# Design review: a minibinder for a Draconibacterium enzyme

The target is a putative gamma-glutamylcyclotransferase from Draconibacterium, possibly one domain of the full protein.

Target sequence: MINVFVYGSLLFPEIADGLCGQTVKSEVATLKGFARVAIKGADYPAIIPMKNSEVKGKVLLHLNEKAIGLLAFYEGNEYKIVPVEVETDSLIINAIAFVWKAGYEFLEDFDWNKAQFKSESLEFYRDEIIPATVKEYYNQ

The site combines aromatic side chains with acidic and polar loops. Every statement about binding here is drawn from computed structures, and nothing has been measured.

Starting minibinder, 69 residues: MRRFYTEEERRRVRREFDRILEERGLPLTPDKDAMLDPVMNYYFRRAARSGERREALREALARLRELLQ

Predicted complex (target, then binder):
């Protein structure tokens, strides 16, 4: 059972629950020491180490090995898995996060726009990307 | 992001990318391999809507060639 800090597309239950095949328990959480940035030409974000910065997101709770496999497959090769501590209300929770490992030349110098993702991308992810990802995962 | 392109498509791009590196006398490094995924996702995400996957492959290779100088 592992906790996962999420900060982009997986903030949306339509995506997280669809990918994991179940309702995922979550809490609002903050990750210190990182910044979230937009990716050039993408609708999904990255996080990178950044002193004196923080990322507001969610921690997905108690994910089993199957769910972790699907998440890692969904995130792909652009990210690396990093152990982190995240803050909920007054608790510190150990989790993993998917941190950008590709070159920084692919990143913008401004934050990802969650509202824009919701309005322009969420429906496509829910209806096309997530079902296709799950299908591909089980056919490999 | 693997959900915009298949493993087979990544292998095809990787094979052509390796040829470009060899032609230019450049080393095969982990950072260069990592370039493939964001470049491929840029073009294949659009191809997931349009259906133009062969064009996405060509565009990704052209961009990778450009990024190598």
């Amino acid at each position: 059972m592992i906790n996962v800090f999420v900060y982009g597309s997986l903030l949306f239950p339509e995506i997280a629950d669809g990918l994991c095949g179940q309702t995922v328990k979550s809490e609002v959480a903050t990750l210190k020491g990182f910044a979230r940035v937009a990716i050039k030409g993408a609708d999904y974000p990255a996080i990178i180490p950044m002193k004196n910065s923080e990322v507001k997101g969610k921690v997905l709770l108690h994910l089993n090995e199957k769910a972790i496999g699907l998440l890692a497959f969904y995130e792909g090769n652009e990210y690396k898995i990093v152990p982190v501590e995240v803050e909920t209300d007054s608790l510190i929770i150990n989790a993993i996060a998917f941190v950008w490992k590709a070159g920084y030349e692919f990143l913008e110098d401004f934050d990802w726009n969650k509202a824009q993702f919701k309005s322009e991308s969420l429906e496509f992810y829910r209806d096309e990307i997530i079902p296709a990802t799950v299908k591909e995962y089980y056919n490999q | 992001m693997r959900r915009f392109y298949t493993e087979e498509e990544r292998r095809r791009v990787r094979r052509e990318f390796d040829r470009i590196l060899e032609e230019r006398g450049l080393p095969l490094t982990p950072d260069k391999d990592a370039m493939l995924d964001p470049v491929m996702n840029y073009y294949f995400r659009r191809a997931a809507r349009s259906g133009e996957r062969r064009e996405a492959l060509r565009e990704a290779l052209a961009r990778l060639r450009e990024l190598l100088q």

The binder's N-terminal loop starts against target Tyr44, Tyr74 and Ile129. Its second helix runs from target Asn77, Glu78, Trp100 and Phe106 toward the Lys40 to Tyr44 loop. Each mutant is built on and compared with the working design, the best sequence so far.

## R3M+P38L

Binder Arg3 rests on target Tyr74 and Ile129, and binder Pro38 on target Glu78, Trp100, Ala102 and Phe106. Were the binder to take on R3M+P38L, the predicted result would be little change in binding, so neither mutation is kept. Met3 only grazes the target, while Leu38 retains most of the proline's partners. New hydrogen bonds from binder Asp33 to target Asn77 may offset the lost packing.

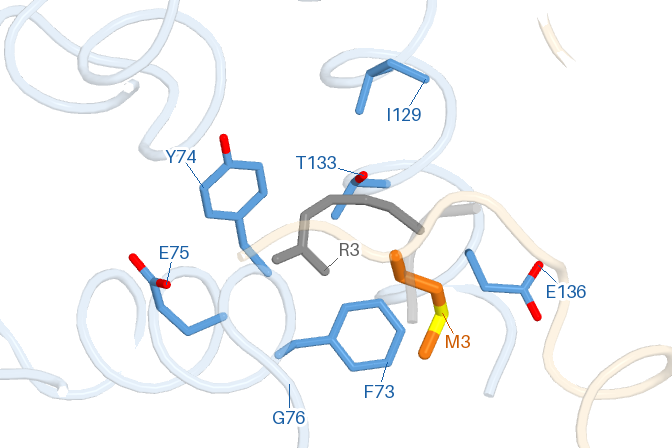
R3M near target Tyr74 and Ile129, with the old side chain gray, the new one orange and target residues blue. Only one of the repeated predictions is pictured each time, with dashes for its possible hydrogen bonds; some don't hold up in repeat predictions, and the text doesn't count them.

## A34P+D37E

In the binder's second helix, Ala34 brushes target Ala102, and Asp37 lies against target Asn77 and Glu78. Given A34P+D37E, the mutant is expected to fall far short of the working design in binding. It cannot be placed reliably on the target. Proline may distort the helix, or the longer glutamate may fit poorly beside target Glu78.

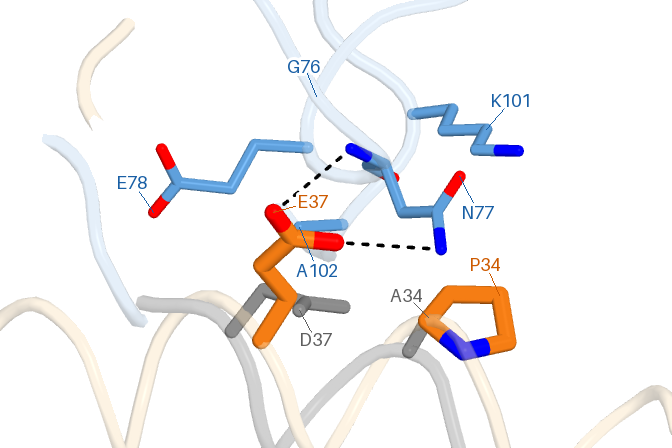
A34P+D37E beside target Asn77, Glu78 and Ala102.

## R2K+R10L

Binder Arg2 lightly touches target Phe73, Gly76 and Asn77, and Arg10 in the binder's first helix just reaches Asn77. For R2K+R10L, the model expects binding to fall. The mutant's placement is uncertain, and such faint original contacts do not explain the loss.

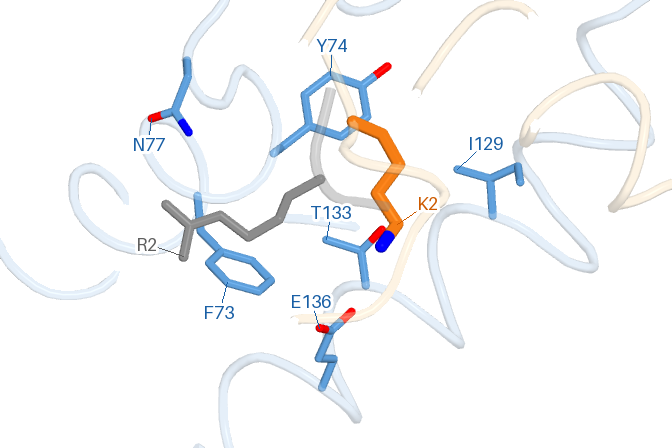
R2K, overlaid on the earlier pose, near target Phe73 and Asn77.

## R3L+Y42W

Binder Arg3 contacts target Tyr74 and Ile129, while Tyr42 in the binder's second helix covers target Lys40 and Gly41. For the R3L+Y42W mutant, predicted affinity declines. No dependable complex emerges; the branched leucine or the bulkier tryptophan could be a poor fit.

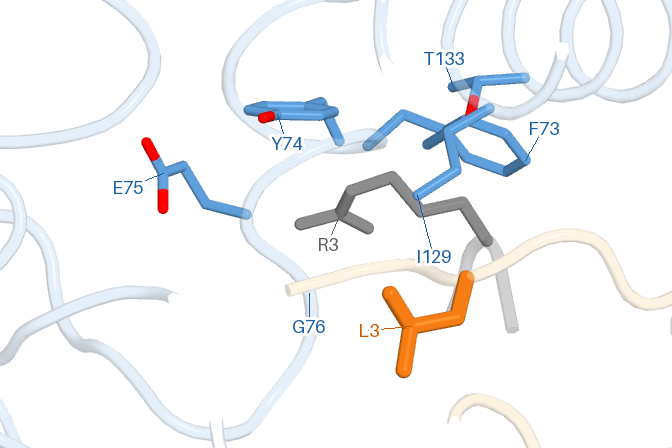
R3L near target Phe73, Tyr74 and Ile129.

## R10K+D33L+L36A

Binder Arg10 skims target Asn77, while Asp33 and Leu36 in the binder's second helix have no lasting target contact. From what the model says, R10K+D33L+L36A likely diminishes binding greatly. The docking is unresolved, so an indirect effect on the binder's fold is only a guess.

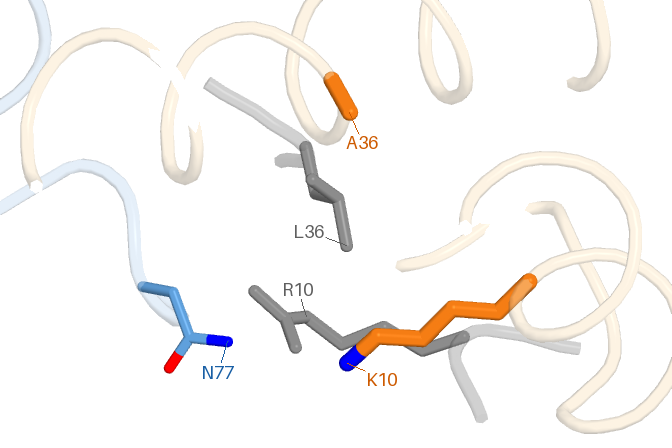
R10K and L36A with target Asn77.

## R2T+F4M+R49H

Binder Arg2 sits loosely by target Phe73, Gly76 and Asn77; binder Phe4 and Arg49 lean on target Ile129 and Phe124, respectively. Probably, R2T+F4M+R49H leaves the modelled binder holding the target far less tightly. There is no trustworthy pose to inspect, though losing the ring against Ile129 is one plausible cause.

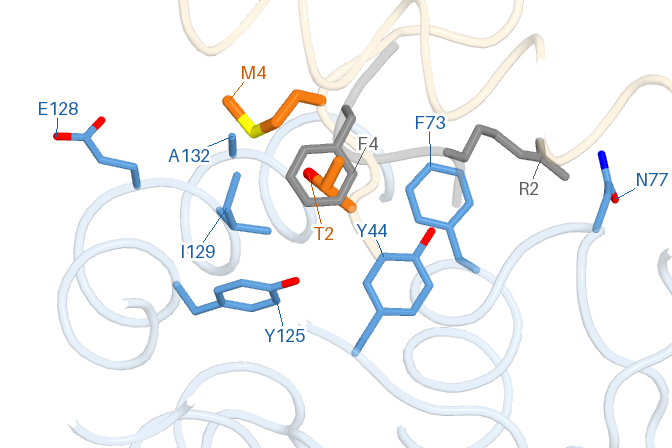
R2T and F4M, overlaid on the earlier pose, near target Phe73, Asn77 and Ile129.

## M1Q+R2G

Binder Met1 lies against target Tyr44 and Tyr74, its backbone hydrogen-bonded to target Glu78, while binder Arg2 makes only glancing contacts. Were the binder to take on M1Q+R2G, the result would be improved predicted binding. This mutant becomes the working design.

Gln1 hydrogen-bonds to target Ser9 and nestles among Tyr44, Tyr74, Glu75 and Tyr79. Gly2 pairs backbone to backbone with target Tyr74, and binder Arg3 gains a salt bridge to target Glu136. Glycine's flexibility may let a polar first residue settle into this pocket, but the mutations' shares cannot be separated.

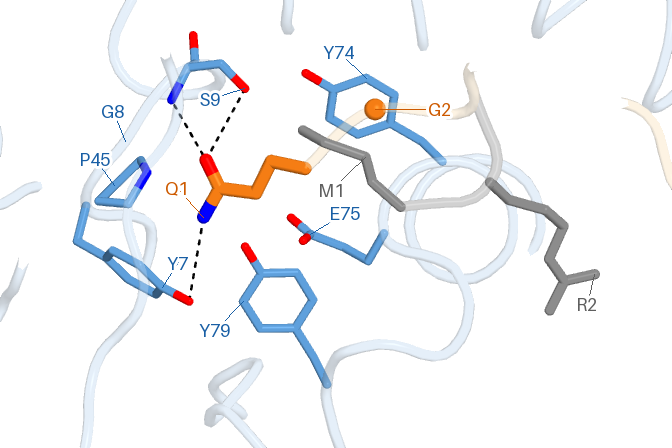
M1Q+R2G, with the old binder overlaid on the new pose, among target Ser9, Tyr74, Glu75 and Tyr79.

## R3L+Y5N

Binder Arg3 now touches target Phe73 and Tyr74 and pairs with Glu136, which binder Tyr5 just reaches. Given R3L+Y5N, the mutant is expected to bind far more weakly than the working design. Its position on the target is unclear, but leucine cannot form the salt bridge, which may contribute.

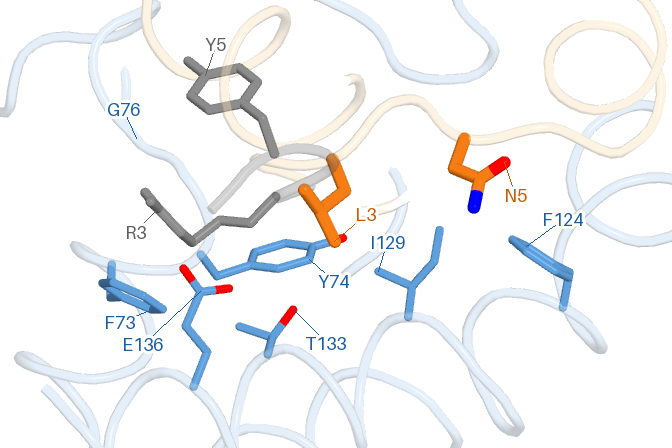
R3L+Y5N near target Phe73, Tyr74 and Glu136.

## F4Y+E7L+P38V

Binder Phe4 contacts target Tyr44 and Ile129, the backbone of binder Glu7 bonds to target Glu136, and binder Pro38 sits on target Trp100, Ala102 and Phe106. For F4Y+E7L+P38V, the model expects binding to rise sharply. All three mutations carry forward.

Tyr4 hydrogen-bonds to target Asp43 and fits against Phe124, Tyr125 and Ile129. Leu7 keeps the backbone bond and adds packing with target Phe73, while Val38 meets target Glu78, Trp100 and Phe106. Binder Asp33 also gains hydrogen bonds to target Asn77. The new hydroxyl, the added hydrophobic contact and the removal of a negative charge near Glu136 could all help.

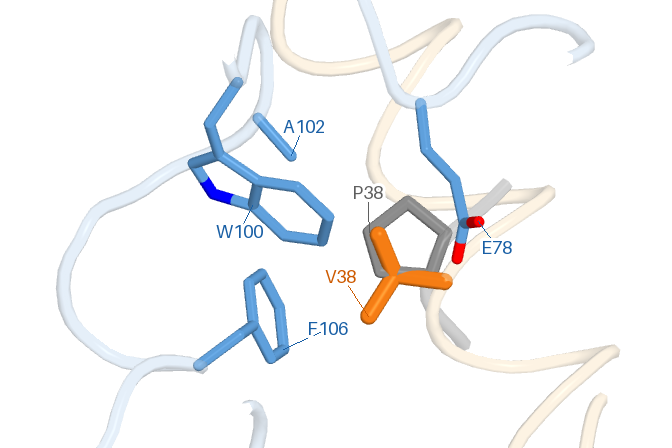
P38V against target Glu78, Trp100 and Phe106.

## R3Y+V38I

Binder Arg3 bonds to the backbone of target Phe73 and pairs with Glu136; binder Val38 rests on target Glu78, Trp100 and Phe106. For the R3Y+V38I mutant, computed affinity declines steeply. Tyr3 lies along target Phe73, Thr133 and Glu136 without either polar interaction, and Ile38 trades target Trp100 for Ala102. Packing seemingly fails to replace the charge pair, though the isoleucine may share the blame.

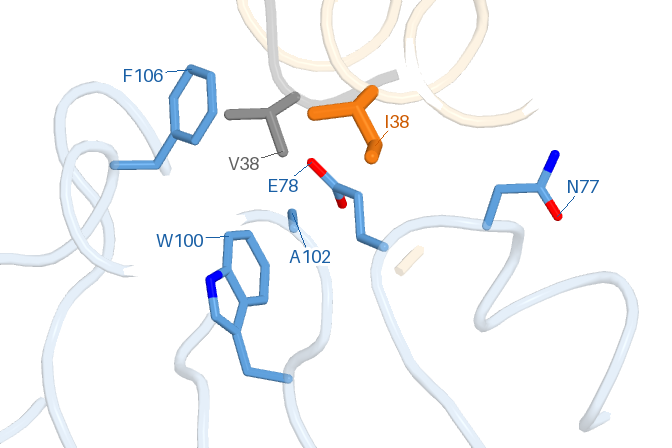
V38I near target Trp100, Ala102 and Phe106.

## Q1F+L7Y

Binder Gln1 hydrogen-bonds to target Tyr7 and the Ser9 backbone, while binder Leu7 leans on target Phe73 and Glu136. From what the model says, Q1F+L7Y likely weakens binding severely. Phe1 reaches the target's tyrosines but loses those hydrogen bonds, and the binder's new Tyr7 keeps only the backbone bond to Glu136. Either loss could matter.

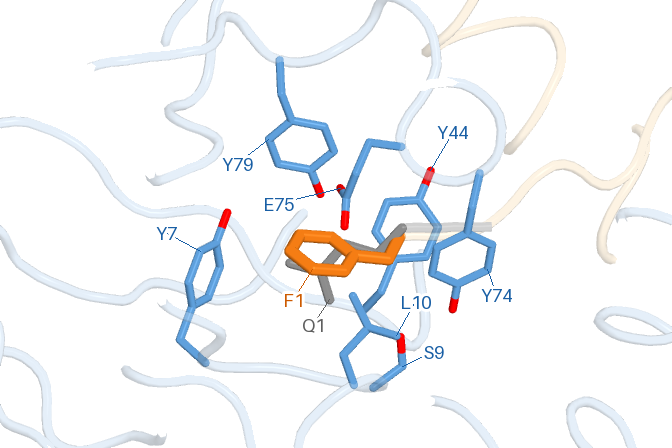
Q1F among target Tyr7, Ser9, Tyr74 and Tyr79.

## R15P+D37S+E59G

Binder Asp37 hydrogen-bonds to target Asn77; Arg15 and Glu59, in the binder's first and third helices, have no stable target partner. Probably, R15P+D37S+E59G leaves predicted binding about as tight, and the working design stands. Ser37 preserves the Asn77 bond, suggesting that a small polar group suffices there without a charge.

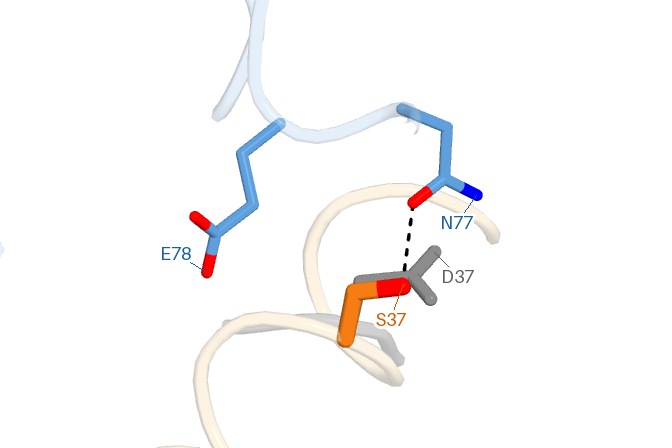
D37S beside target Asn77 and Glu78.

## D33I+R49H

Binder Asp33 bonds to target Asn77 through backbone and side chain, while binder Arg49 now has no consistent contact. Were the binder to take on D33I+R49H, modelled binding would be essentially unchanged, so neither is adopted. Ile33 rests against Asn77, perhaps substituting packing for hydrogen bonding, and His49 remains unengaged.

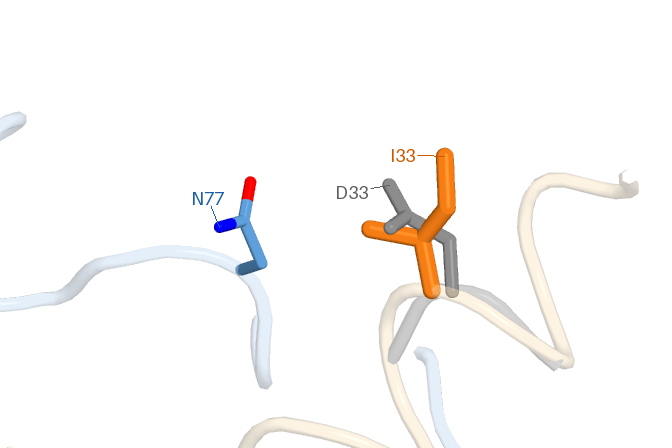
D33I beside target Asn77.

## L7P+R45K

Binder Leu7 contacts target Phe73 and Glu136. Binder Arg45 bonds to the backbone of target Gly41, lies along Ala42 and forms a salt bridge with Asp43. Given L7P+R45K, the mutant is expected to fall short of the working design in binding. Pro7 loses Phe73, and Lys45 keeps only the Gly41 bond. Lysine apparently cannot span this loop as arginine's broad guanidinium does, though either mutation could cause the decline.

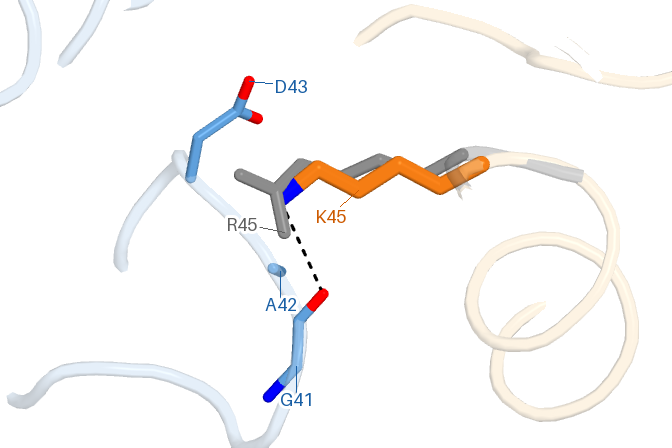
R45K against target Gly41, Ala42 and Asp43.

## Q1K+D37S

Binder Gln1 bonds to target Tyr7, Ser9 and Tyr74, and binder Asp37 to target Asn77. For Q1K+D37S, the model expects binding to rise. Both mutations enter the working design.

Lys1 lies against target Tyr44 and Tyr79 and forms a salt bridge with Glu78, while its backbone bonds to target Tyr74 and Glu75. Ser37 holds Asn77 and touches Glu78, and binder Gly2 gains a backbone bond to target Tyr125. Adding a positive charge and removing a negative one probably suits this acidic patch. D37S appears earlier in a neutral mutant, which points toward the lysine without isolating it.

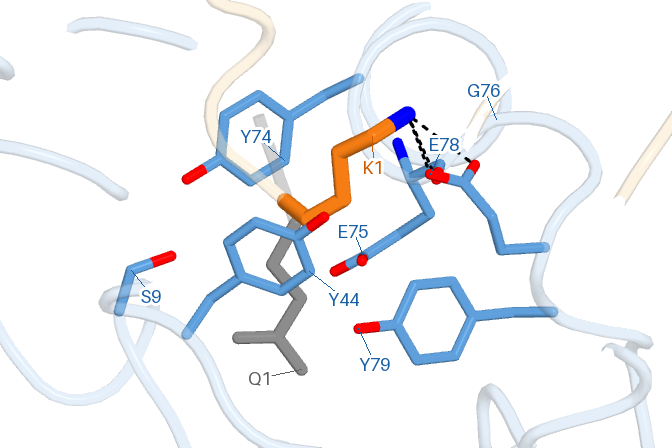
Q1K among target Tyr44, Glu75, Glu78 and Tyr79.

## K1Q+T6S+Y42Q

Binder Lys1 pairs with target Glu78, binder Thr6 grazes target Glu136, and binder Tyr42 covers target Lys40 and Gly41. For the K1Q+T6S+Y42Q mutant, predicted affinity declines greatly. Gln1 hydrogen-bonds to target Glu75, Ser6 stays marginal, and Gln42 hardly reaches the target. The salt bridges from binder positions 1 and 3 disappear along with the tyrosine's packing, and these losses probably add up.

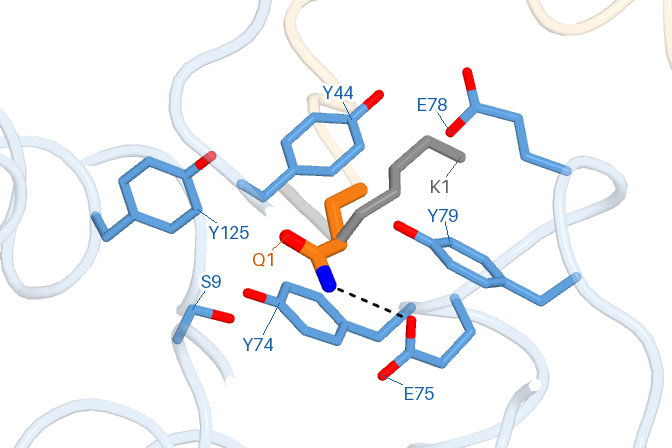
K1Q near target Tyr44, Tyr74, Glu75 and Glu78.

## K1Q+Y43E

Binder Lys1 supplies the salt bridge to target Glu78, whereas Tyr43 in the binder's second helix makes no persistent contact. From what the model says, K1Q+Y43E likely diminishes binding. Gln1 bonds to the backbone of target Ser9, Glu43 finds no partner, and binder Asp33 and Ser37 lose hydrogen bonds to target Asn77. The missing charge pair is a plausible cause, though the added glutamate may contribute.

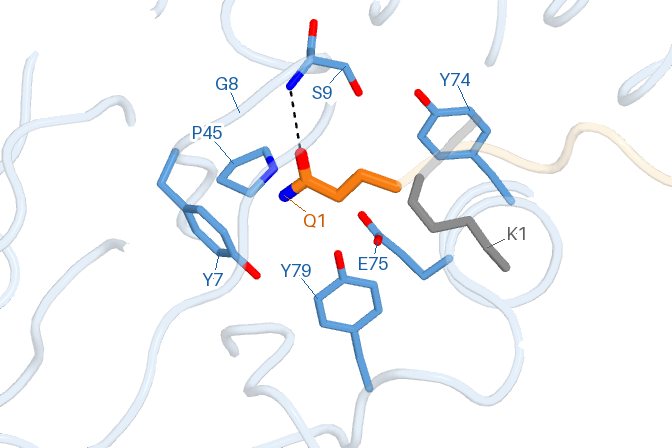
K1Q near target Gly8, Ser9, Glu75 and Tyr79.

## K1M+Y4F

Binder Lys1 and Tyr4 each engage a target carboxylate, Glu78 and Asp43 respectively. Probably, K1M+Y4F leaves the binder attached far less tightly in the model. Met1 still lies against target Tyr44 and Tyr79, and Phe4 against target Tyr125 and Ile129, but both links to the carboxylates vanish. Since the shapes are similar, the polar tip of one or both side chains likely matters.

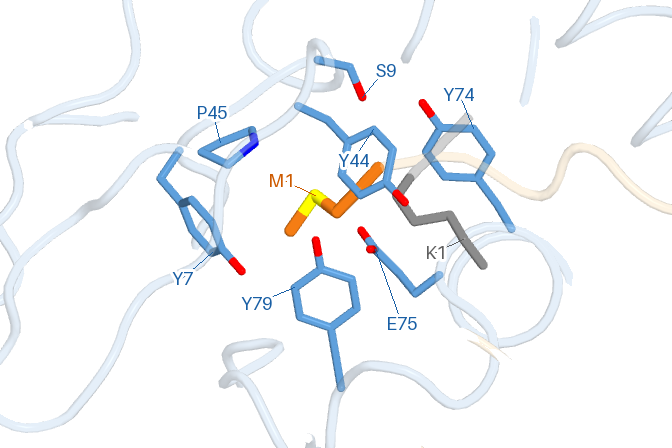
K1M among target Tyr44, Tyr74, Glu75 and Tyr79.

## K1Q+T6S

Binder Lys1 bridges to target Glu78, and binder Thr6 sits at the edge of target Glu136. Were the binder to take on K1Q+T6S, the predicted result would be a loss of binding. Gln1 only brushes target Tyr74 and Gly76, and Ser6 remains peripheral, so losing the lysine is the likelier cause. The drop is smaller than with K1Q+T6S+Y42Q, implying that binder Tyr42 makes its own contribution.

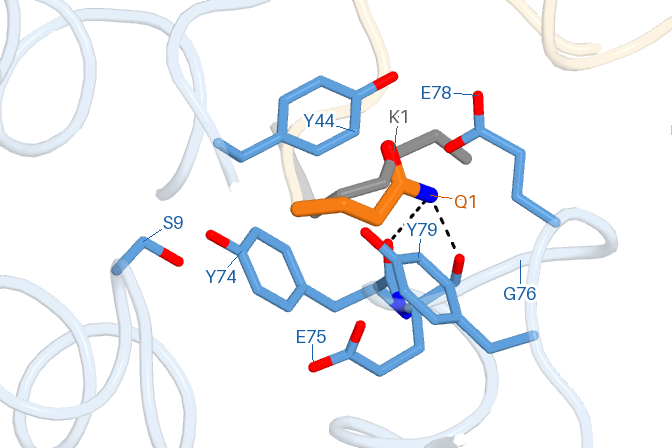
K1Q near target Tyr74, Gly76 and Glu78.

## The final design and what the target wants

The best design overall is M1K+R2G+F4Y+E7L+D37S+P38V relative to the start. It is predicted to bind far better, with a confidently modelled interface.

Final sequence: KGRYYTLEERRRVRREFDRILEERGLPLTPDKDAMLSVVMNYYFRRAARSGERREALREALARLRELLQ

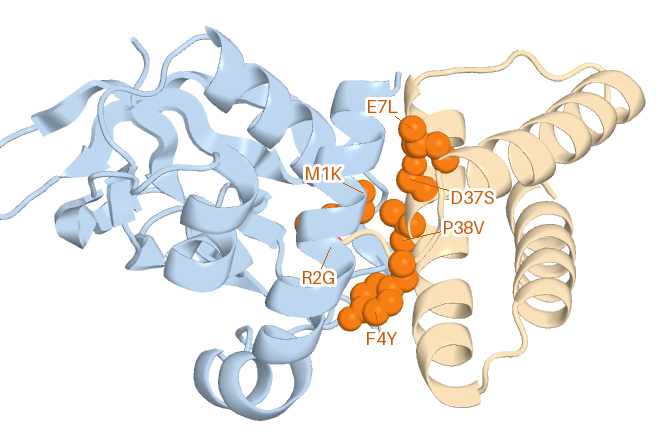
The final complex, with the target pale blue, the binder pale orange and side chains that differ from the start as orange spheres.

The predictions favor an N-terminal segment that packs against the target's aromatic residues while pairing with its acidic ones. That means binder Lys1 for target Glu78, a flexible Gly2, Arg3 for target Glu136, Tyr4 for target Asp43 and the Phe124, Tyr125 and Ile129 patch, and an aliphatic Leu7 against target Phe73.

Along the binder's second helix, they favor a small polar residue at 37 for target Asn77 and a compact hydrophobic one at 38 for target Trp100 and Phe106. Binder Met35 and Leu67 also cover Phe106, while binder Asn41, Tyr42 and Arg45 hold the target's Lys40 to Tyr44 loop through hydrogen bonding, ring packing and a salt bridge. Binder positions 15, 33, 49 and 59 each tolerate at least one substitution.

The predictions disfavor mutants that replace Lys1 with a neutral residue, put leucine or tyrosine at 3, exchange Tyr42 or Arg45, or place proline at 7 or 34. Most of these preferences come from combined mutations, so the overall pattern is firmer than the verdict on any single position.